# Substitutions in a minibinder against RimM

The target is the bacterial ribosome maturation factor RimM.

Target sequence: MTKPTNIHIGHCTSPHGIKGEFSFVLYNFDDSVLEDGMTLTLTPRSPESSVPQDGKEFKIKTIRIGNKAIATLEGVSDRNTVEAMIPFDIYLAREAFPETEDDEYYVNDLLGLEVYHYYTKSLLGRVMDFYENGAQIVLKIKTDKEIIEVLFLNQYIPVVDIEGGRLEIIPPIFVE

Starting binder sequence: QLNNDDNFRLALFLFPEEYKGKKIFDIHVKSKNSKDFYLLTIIIDKKTGDVSVYFEDQPDESFVLSEEQLEKIIEVVKKQ

This is the structural model for those sequences.
């Protein structure tokens, strides 16, 4: 009875960097839905696009989210290839949308965890609070000197060990 | 430009990589007064020392990096 439907979730007109990253613009859409390994259908907005005109599926290799969604796709590793593919529209199959409430309670479990430096393994402080920045979580970490704010992204928080009571982070460098 | 001491301090979150003789830094930047993170890429050619800067195309004007702030970020990145 129910047919799968591809949902128009955004578009891309810009590369990011030189390593084959895309700067996605996602429409009125919870960015937390997109994850590494998901399959997108891309359809070109230009006849010169290297993406087939009737569309093609691409798998997300990595995605990270800040003010914009920065993604790589499997098989795309340089800026020239990205530039040949844009501009395009982005679609996600309806069945790929998660039915989830679990992520919210996971964030509350972070409160009070000890925070260690990922490389040196030294104790830096503890998670005291968090807040949302659009679609992203920001942790407030109290250290001996001050409260620092760290984006809850795997590249800055490589280890989350709830049962062990710890996080490991790559802390920021401060510039005055 | 008129300075405010609270606006000078930036937190830099660096994600360094190397690619075809270039050092590439994906950087989230936050000032204390903003909940937003500014995203940029800095690329240093290891052979020539040439520096390229790419800004995300952002509609957000919650803060804007000054020339002085950008120069300081580049100085920090070069030491990495």
């Amino acid at each position: 009875m129910t047919k799968p439907t591809n949902i128009h979730i955004g578009h891309c007109t810009s590369p990011h960097g030189i390593k084959g990253e895309f700067s996605f613009v996602l429409y009125n859409f919870d960015d937390s839905v997109l994850e590494d390994g998901m399959t997108l259908t891309l359809t070109p907005r230009s006849p010169e696009s290297s993406v087939p005109q009737d569309g093609k599926e691409f798998k997300i290799k990595t995605i990270r989210i800040g003010n914009k969604a920065i993604a790589t796709l499997e098989g795309v590793s340089d800026r020239n290839t990205v530039e040949a593919m844009i501009p395009f529209d982005i679609y996600l199959a309806r069945e790929a949308f998660p039915e989830t409430e679990d992520d919210e309670y996971y964030v509350n479990d972070l409160l009070g965890l000890e925070v260690y430096h990922y490389y040196t393994k030294s104790l830096l402080g503890r998670v005291m609070d968090f807040y949302e920045n659009g679609a992203q979580i920001v942790l407030k970490i109290k250290t001996d000197k001050e409260i620092i704010e760290v984006l809850f992204l795997n590249q800055y928080i490589p280890v989350v060990d709830i049962e062990g009571g710890r996080l490991e982070i790559i802390p920021p460098i401060f510039v005055e | 430009q008129l300075n405010n001491d609270d606006n000078f301090r930036l937190a830099l979150f660096l994600f360094p990589e190397e690619y075809k003789g270039k050092k590439i830094f994906d950087i989230h930047v936050k000032s204390k007064n903003s909940k937003d993170f500014y995203l940029l890429t800095i690329i240093i050619d290891k052979k020539t020392g040439d520096v390229s800067v790419y800004f995300e195309d952002q509609p957000d004007e919650s803060f804007v990096l000054s020339e002085e702030q950008l120069e300081k970020i580049i100085e920090v990145v070069k030491k990495q």

All structures and binding outcomes here are computational predictions, and none has been measured.

## 1. L14I+Y19T

L14I+Y19T is predicted to boost binding and becomes the parent sequence. Both positions lie in the binder's first strand. L14 rests against target I173, whereas I14 only grazes I173 and Y156. Y19 contacts target K19 and hydrogen-bonds to the S77 backbone, while the smaller threonine has no lasting partner. The binder also repositions, and these reduced contacts do not explain the gain.

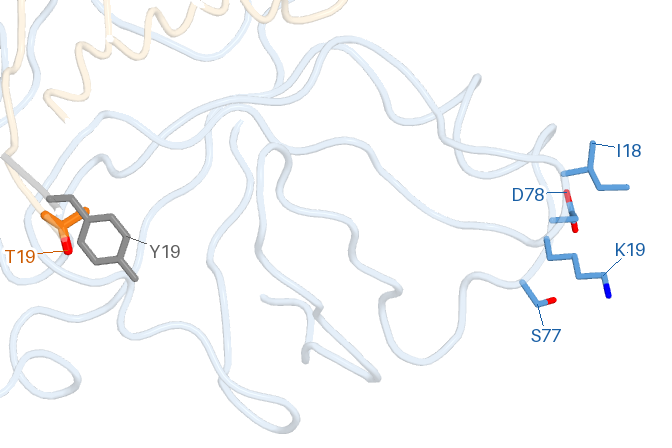
Y19T near target I18, K19, S77 and D78, with the old side chain gray, the new one orange and target residues blue. These views use one predicted model apiece and draw its polar contacts as dashes; the description keeps to bonds found in a majority of the models.

## 2. F8Y+L10A

F8Y+L10A comes out behind in the prediction and is discarded. Loop residue F8 lies against target E176, which tyrosine scarcely reaches. In the first strand, A10 keeps the backbone hydrogen bond to target V175, a bond that needs no particular side chain. The binder moves, and its K72 stops packing against E176. Looser contact with the target's C-terminus may account for the decline.

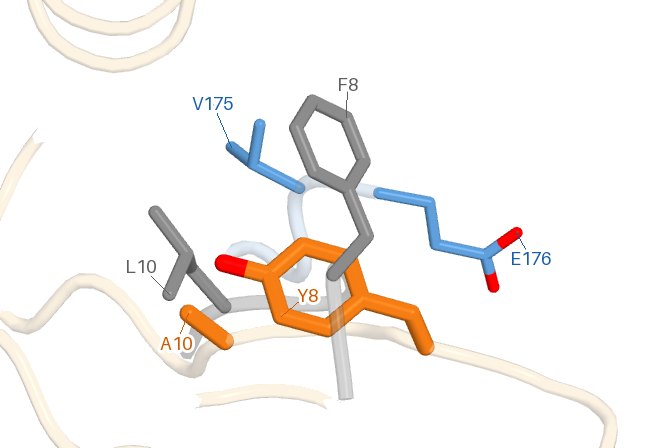
F8Y and L10A beside target V175 and E176, with the old binder overlaid on the new pose.

## 3. I14A+F37H

With I14A+F37H, predicted affinity decreases sharply, and the parent sequence stays. The model cannot place this variant reliably, so its contacts are unknown. In the parent, loop residue F37 covers target V138 and L151, a hydrophobic patch that may suit the more polar histidine poorly. Alanine also removes most of the lightly contacting I14 side chain, so either substitution could be responsible.

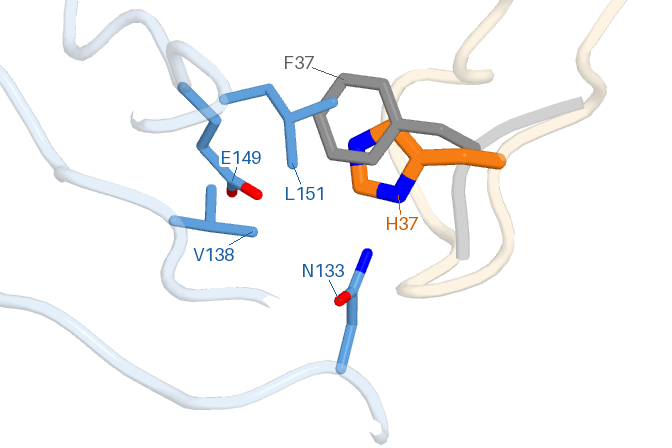
F37H overlaid on the parent's pose, near target N133, V138, E149 and L151.

## 4. I14L+S34D

I14L+S34D is expected to be a weaker binder and is not kept. Restoring leucine restores packing against target I173, while binder loop position 34 makes no persistent contact as serine or aspartate. The contacts do not explain the loss. Isoleucine's preference for strands or the added negative charge could matter.

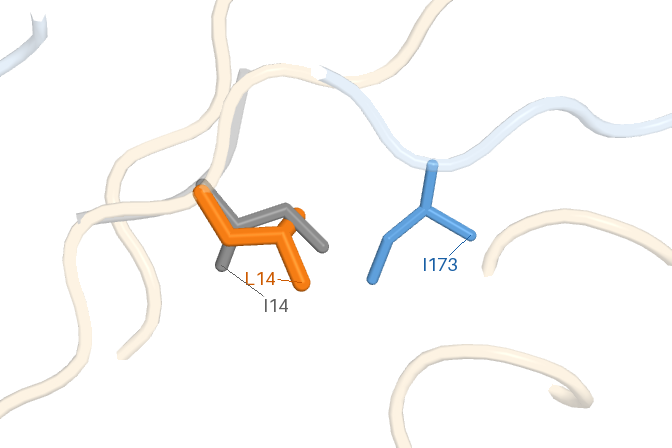
I14L beside target I173.

## 5. F13N+K72N

F13N+K72N is less likely to bind, by the model, and is dropped. In the first strand, F13 nestles against target V150, Y156 and P172. Asparagine retains only the Y156 packing and backbone hydrogen bond, and binder A11 loses touch with P172. In the helix, N72 still hydrogen-bonds to the target E176 backbone but gives up lysine's packing against V175 and E176. Both substitutions remove nonpolar contact, a plausible cause of the decline.

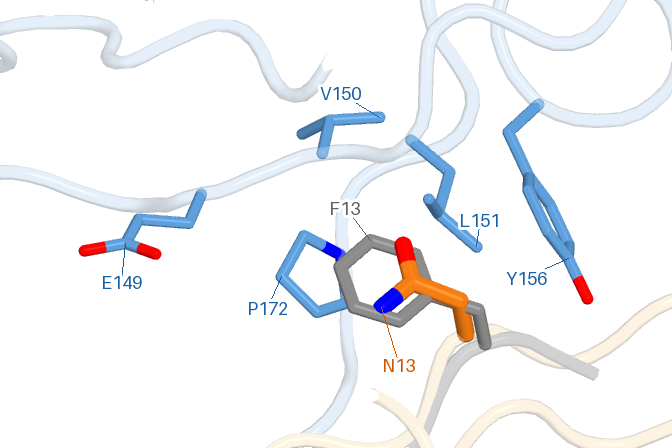
F13N among target E149, V150, L151, Y156 and P172.

## 6. F37Y+V76A

F37Y+V76A is predicted to diminish binding greatly and is set aside. Y37 keeps contact with target L151 but loses V138, perhaps because its hydroxyl fits the nonpolar patch poorly. Helix residue V76 sits against target I173, which alanine only brushes. The binder settles differently, gaining packing through L10, L12 and F15. However, F13 loses its backbone hydrogen bond to target Y156, H28 leaves target L151, and K35 leaves target Y131.

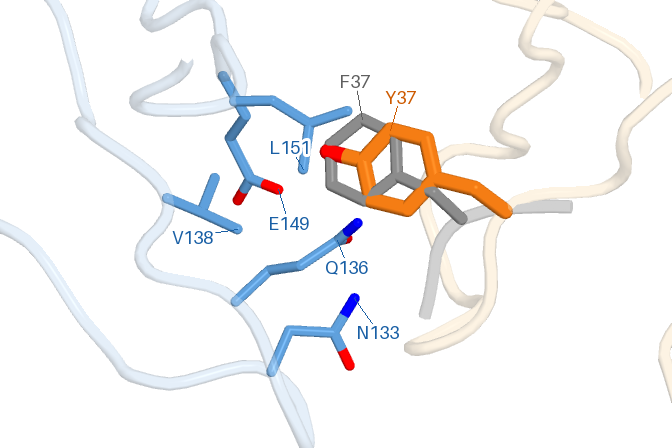
F37Y near target N133, Q136, V138, E149 and L151.

## 7. D26T+K32E

D26T+K32E comes out ahead in the prediction and becomes the parent sequence. In the second strand, position 26 has only marginal contact with target Y156 before and after. Loop residue K32 has no regular partner, and glutamate there approaches the similarly charged target E146. The binder shifts, and its K72 loses packing against target E176. These contacts do not account for the gain, although threonine generally suits a strand better than aspartate.

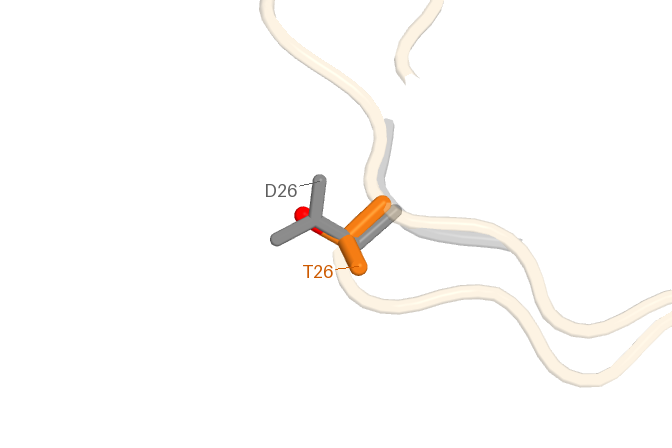
D26T, with no target residue near enough to be drawn.

## 8. F15I+K30R

Predicted affinity decreases with F15I+K30R, so the parent sequence is retained. In the first strand, F15 contacts target Q155, and isoleucine contacts both Q155 and Y156. In the second strand, arginine preserves the salt bridge from K30 to target E149. With these contacts intact, the cause of the decline is unclear.

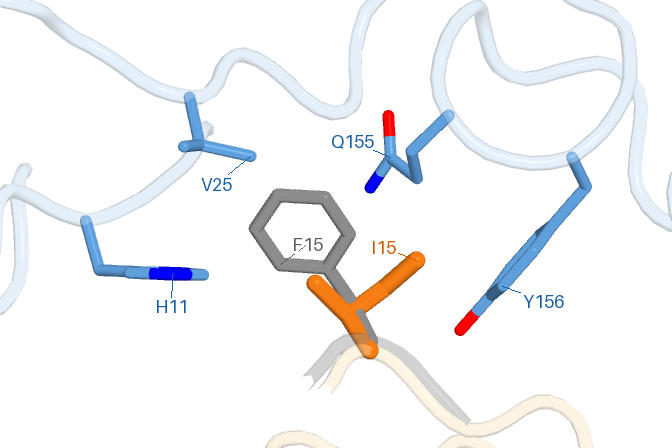
F15I near target H11, V25, Q155 and Y156, with the old binder overlaid on the new pose.

## 9. L12A+H28F

L12A+H28F is expected to be a much weaker binder and is discarded. L12, in the first strand, pairs its backbone with target I173 and lays its side chain against V175. In the displaced binder, A12 loses that packing and bonds to the V175 backbone instead. H28, in the second strand, contacts target L151 and hydrogen-bonds to Y156. Phenylalanine cannot form that side-chain bond and meets target N133 instead. Binder F15 gains contact with Y156, but F13 loses its backbone bond there. Altered strand pairing and the lost hydrogen bonds may both contribute.

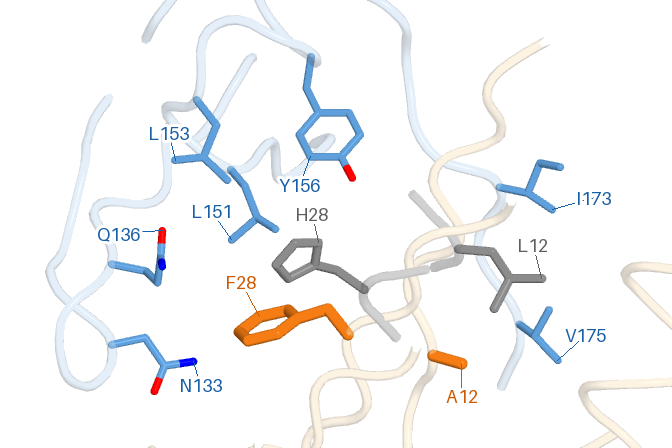
L12A and H28F with target N133, Q136, L151, L153, Y156, I173 and V175.

## 10. K35L+K72H

K35L+K72H comes out behind in the prediction and is not adopted. Like K35, loop residue L35 lies against target Y131 and makes a backbone hydrogen bond to N133, and it adds one to Y131. In the helix, H72 trades lysine's hydrogen bond to the target E176 backbone for contact with V175. The binder also moves. Losing the lysine near the acidic C-terminus may outweigh the added contacts.

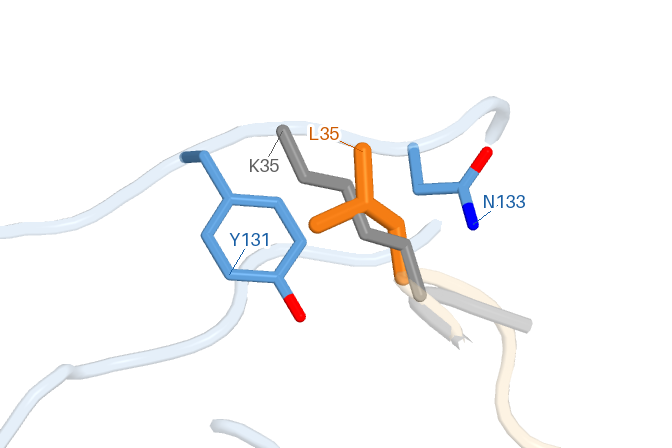
K35L beside target Y131 and N133, with the old binder overlaid on the new pose.

## 11. L12A+I14L

L12A+I14L is far less likely to bind, by the model, and is dropped. No dependable binding arrangement emerges. The parent's L12 packs against target V175, while I14 is peripheral. Both variants containing L12A fall steeply, whereas I14L with S34D falls less. This suggests that the L12 side chain supports the strand pairing, although L12A is never tested alone.

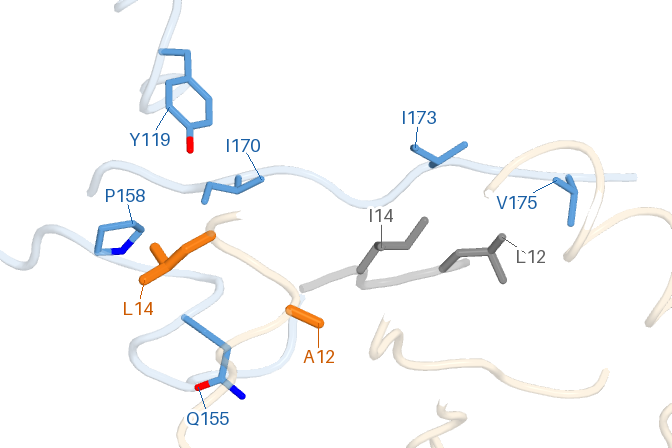
L12A and I14L overlaid on the parent's pose, near target Y119, Q155, P158, I170, I173 and V175.

## 12. R9W+A11M

R9W+A11M is predicted to diminish binding substantially, leaving the parent sequence in place. At loop position 9, tryptophan keeps arginine's contacts with target F174 and E176 but cannot form its salt bridge to E146. In the first strand, M11 retains alanine's contacts with target P172 and F174 and extends to E149. The binder shifts, bringing its F13 against E149 and its E32 away from E146. The lost salt bridge or crowding by methionine could explain the drop.

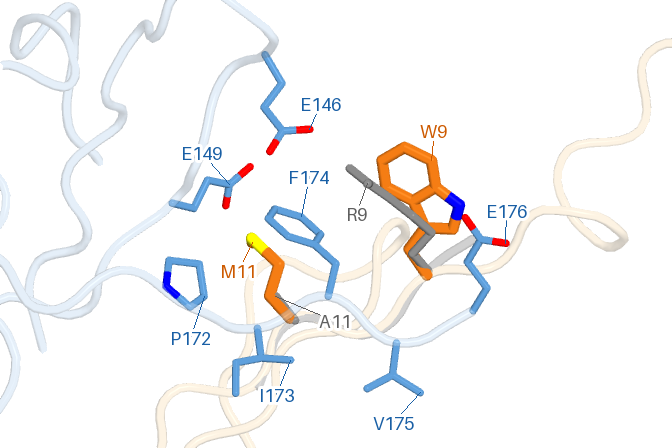
R9W and A11M near target E146, E149 and P172 through E176, with the old binder overlaid on the new pose.

## 13. K35I+Y54W

With K35I+Y54W, predicted affinity increases, and this variant becomes the parent sequence. Loop residue I35 contacts target Q136 in place of lysine's partners, Y131 and N133. Position 54, in the fourth strand, has no sustained target contact with either ring. As the binder repositions, F13 gains target I170 and P171, and F15 gains Y156. Meanwhile, R9, A11 and F13 lose packing against target E176, P172 and V150, respectively. Better seating of the phenylalanines may explain the gain, but neither substitution can be credited alone.

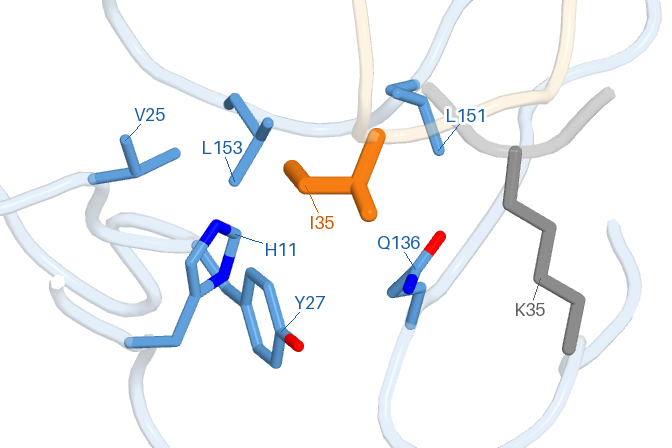
K35I with target H11, V25, Y27, Q136, L151 and L153, with the old binder overlaid on the new pose.

## 14. F15Q+H28D

F15Q+H28D comes out far behind in the prediction and is discarded. F15 now lies against target Y156 and I170, whereas polar glutamine merely skims Q155. D28 keeps histidine's hydrogen bond and packing with Y156. Binder R9 regains target E176, but K30 leaves Y156 and E32 loses its packing and backbone bond with target E149. Lost hydrophobic contact is a plausible cause, and the added negative charge may contribute.

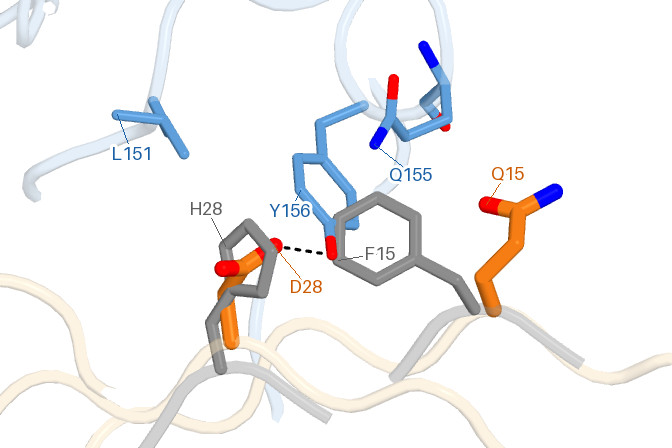
F15Q and H28D near target L151, Q155 and Y156, with the old binder overlaid on the new pose.

## 15. F15Q+K30F

F15Q+K30F is expected to be a far weaker binder and is not kept. The model finds no trustworthy placement for it. The substitutions remove the ring that meets target Y156 and I170 and replace a flexible lysine against Y156 with a bulky ring. The repeated steep decline with F15Q suggests that position 15 needs a nonpolar side chain, though the accompanying substitutions may share the blame.

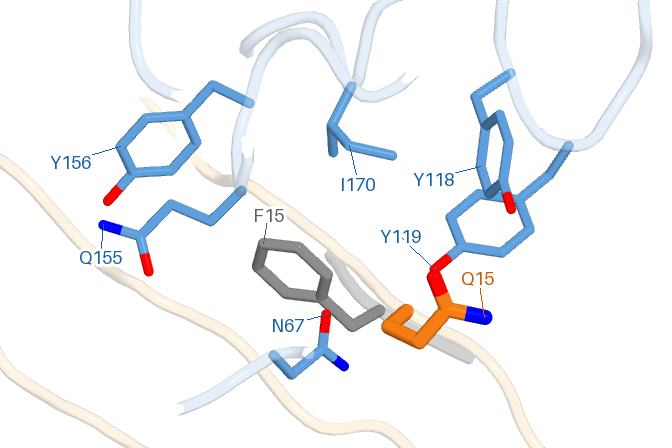
F15Q overlaid on the parent's pose, near target N67, Y118, Y119, Q155, Y156 and I170.

## Final design and target preferences

The best design carries L14I+Y19T+D26T+K32E+K35I+Y54W. By the model, it is far more likely to bind than the starting sequence, and its interface is predicted with confidence.

Final binder sequence: QLNNDDNFRLALFIFPEETKGKKIFTIHVKSENSIDFYLLTIIIDKKTGDVSVWFEDQPDESFVLSEEQLEKIIEVVKKQ

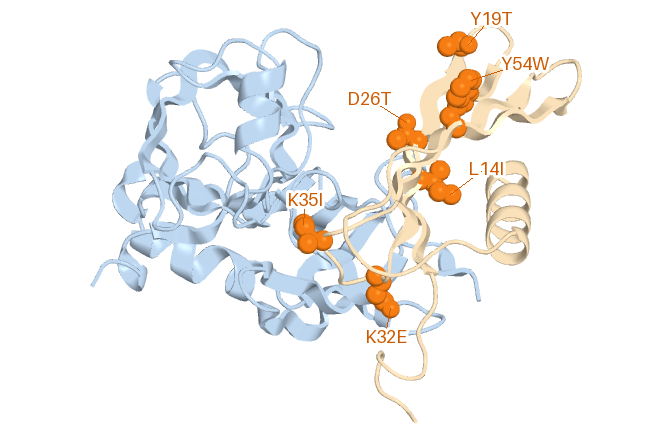
The final complex, with the target pale blue, the binder pale orange and side chains that differ from the start as orange spheres.

The predictions favor a binder strand that pairs with target I173 and V175 through the backbones of L12 and L10. Hydrophobic L12 and V76 cover V175 and I173, while small A11 fits against target F174. Aromatic F13 and F15 meet target Y156 and I170, with F13 also reaching P171 and P172. Binder H28 hydrogen-bonds to Y156, and K30 lies against it.

At the acidic margins, the predictions favor long, positive side chains: R9 pairs with target E146, and K72 bonds to the E176 backbone. In the binder's loop, E32 bonds to the target E149 backbone, polar N33 bonds to target Y131 and E149, and I35 contacts target Q136.

Since substitutions are only tested in pairs, individual preferences remain inferences. The predictions argue against shrinking binder L12 or V76, making F13 or F15 polar, enlarging A11, and replacing R9, H28, K30 or K72. They also favor retaining F37, although it makes no steady contact in the final interface.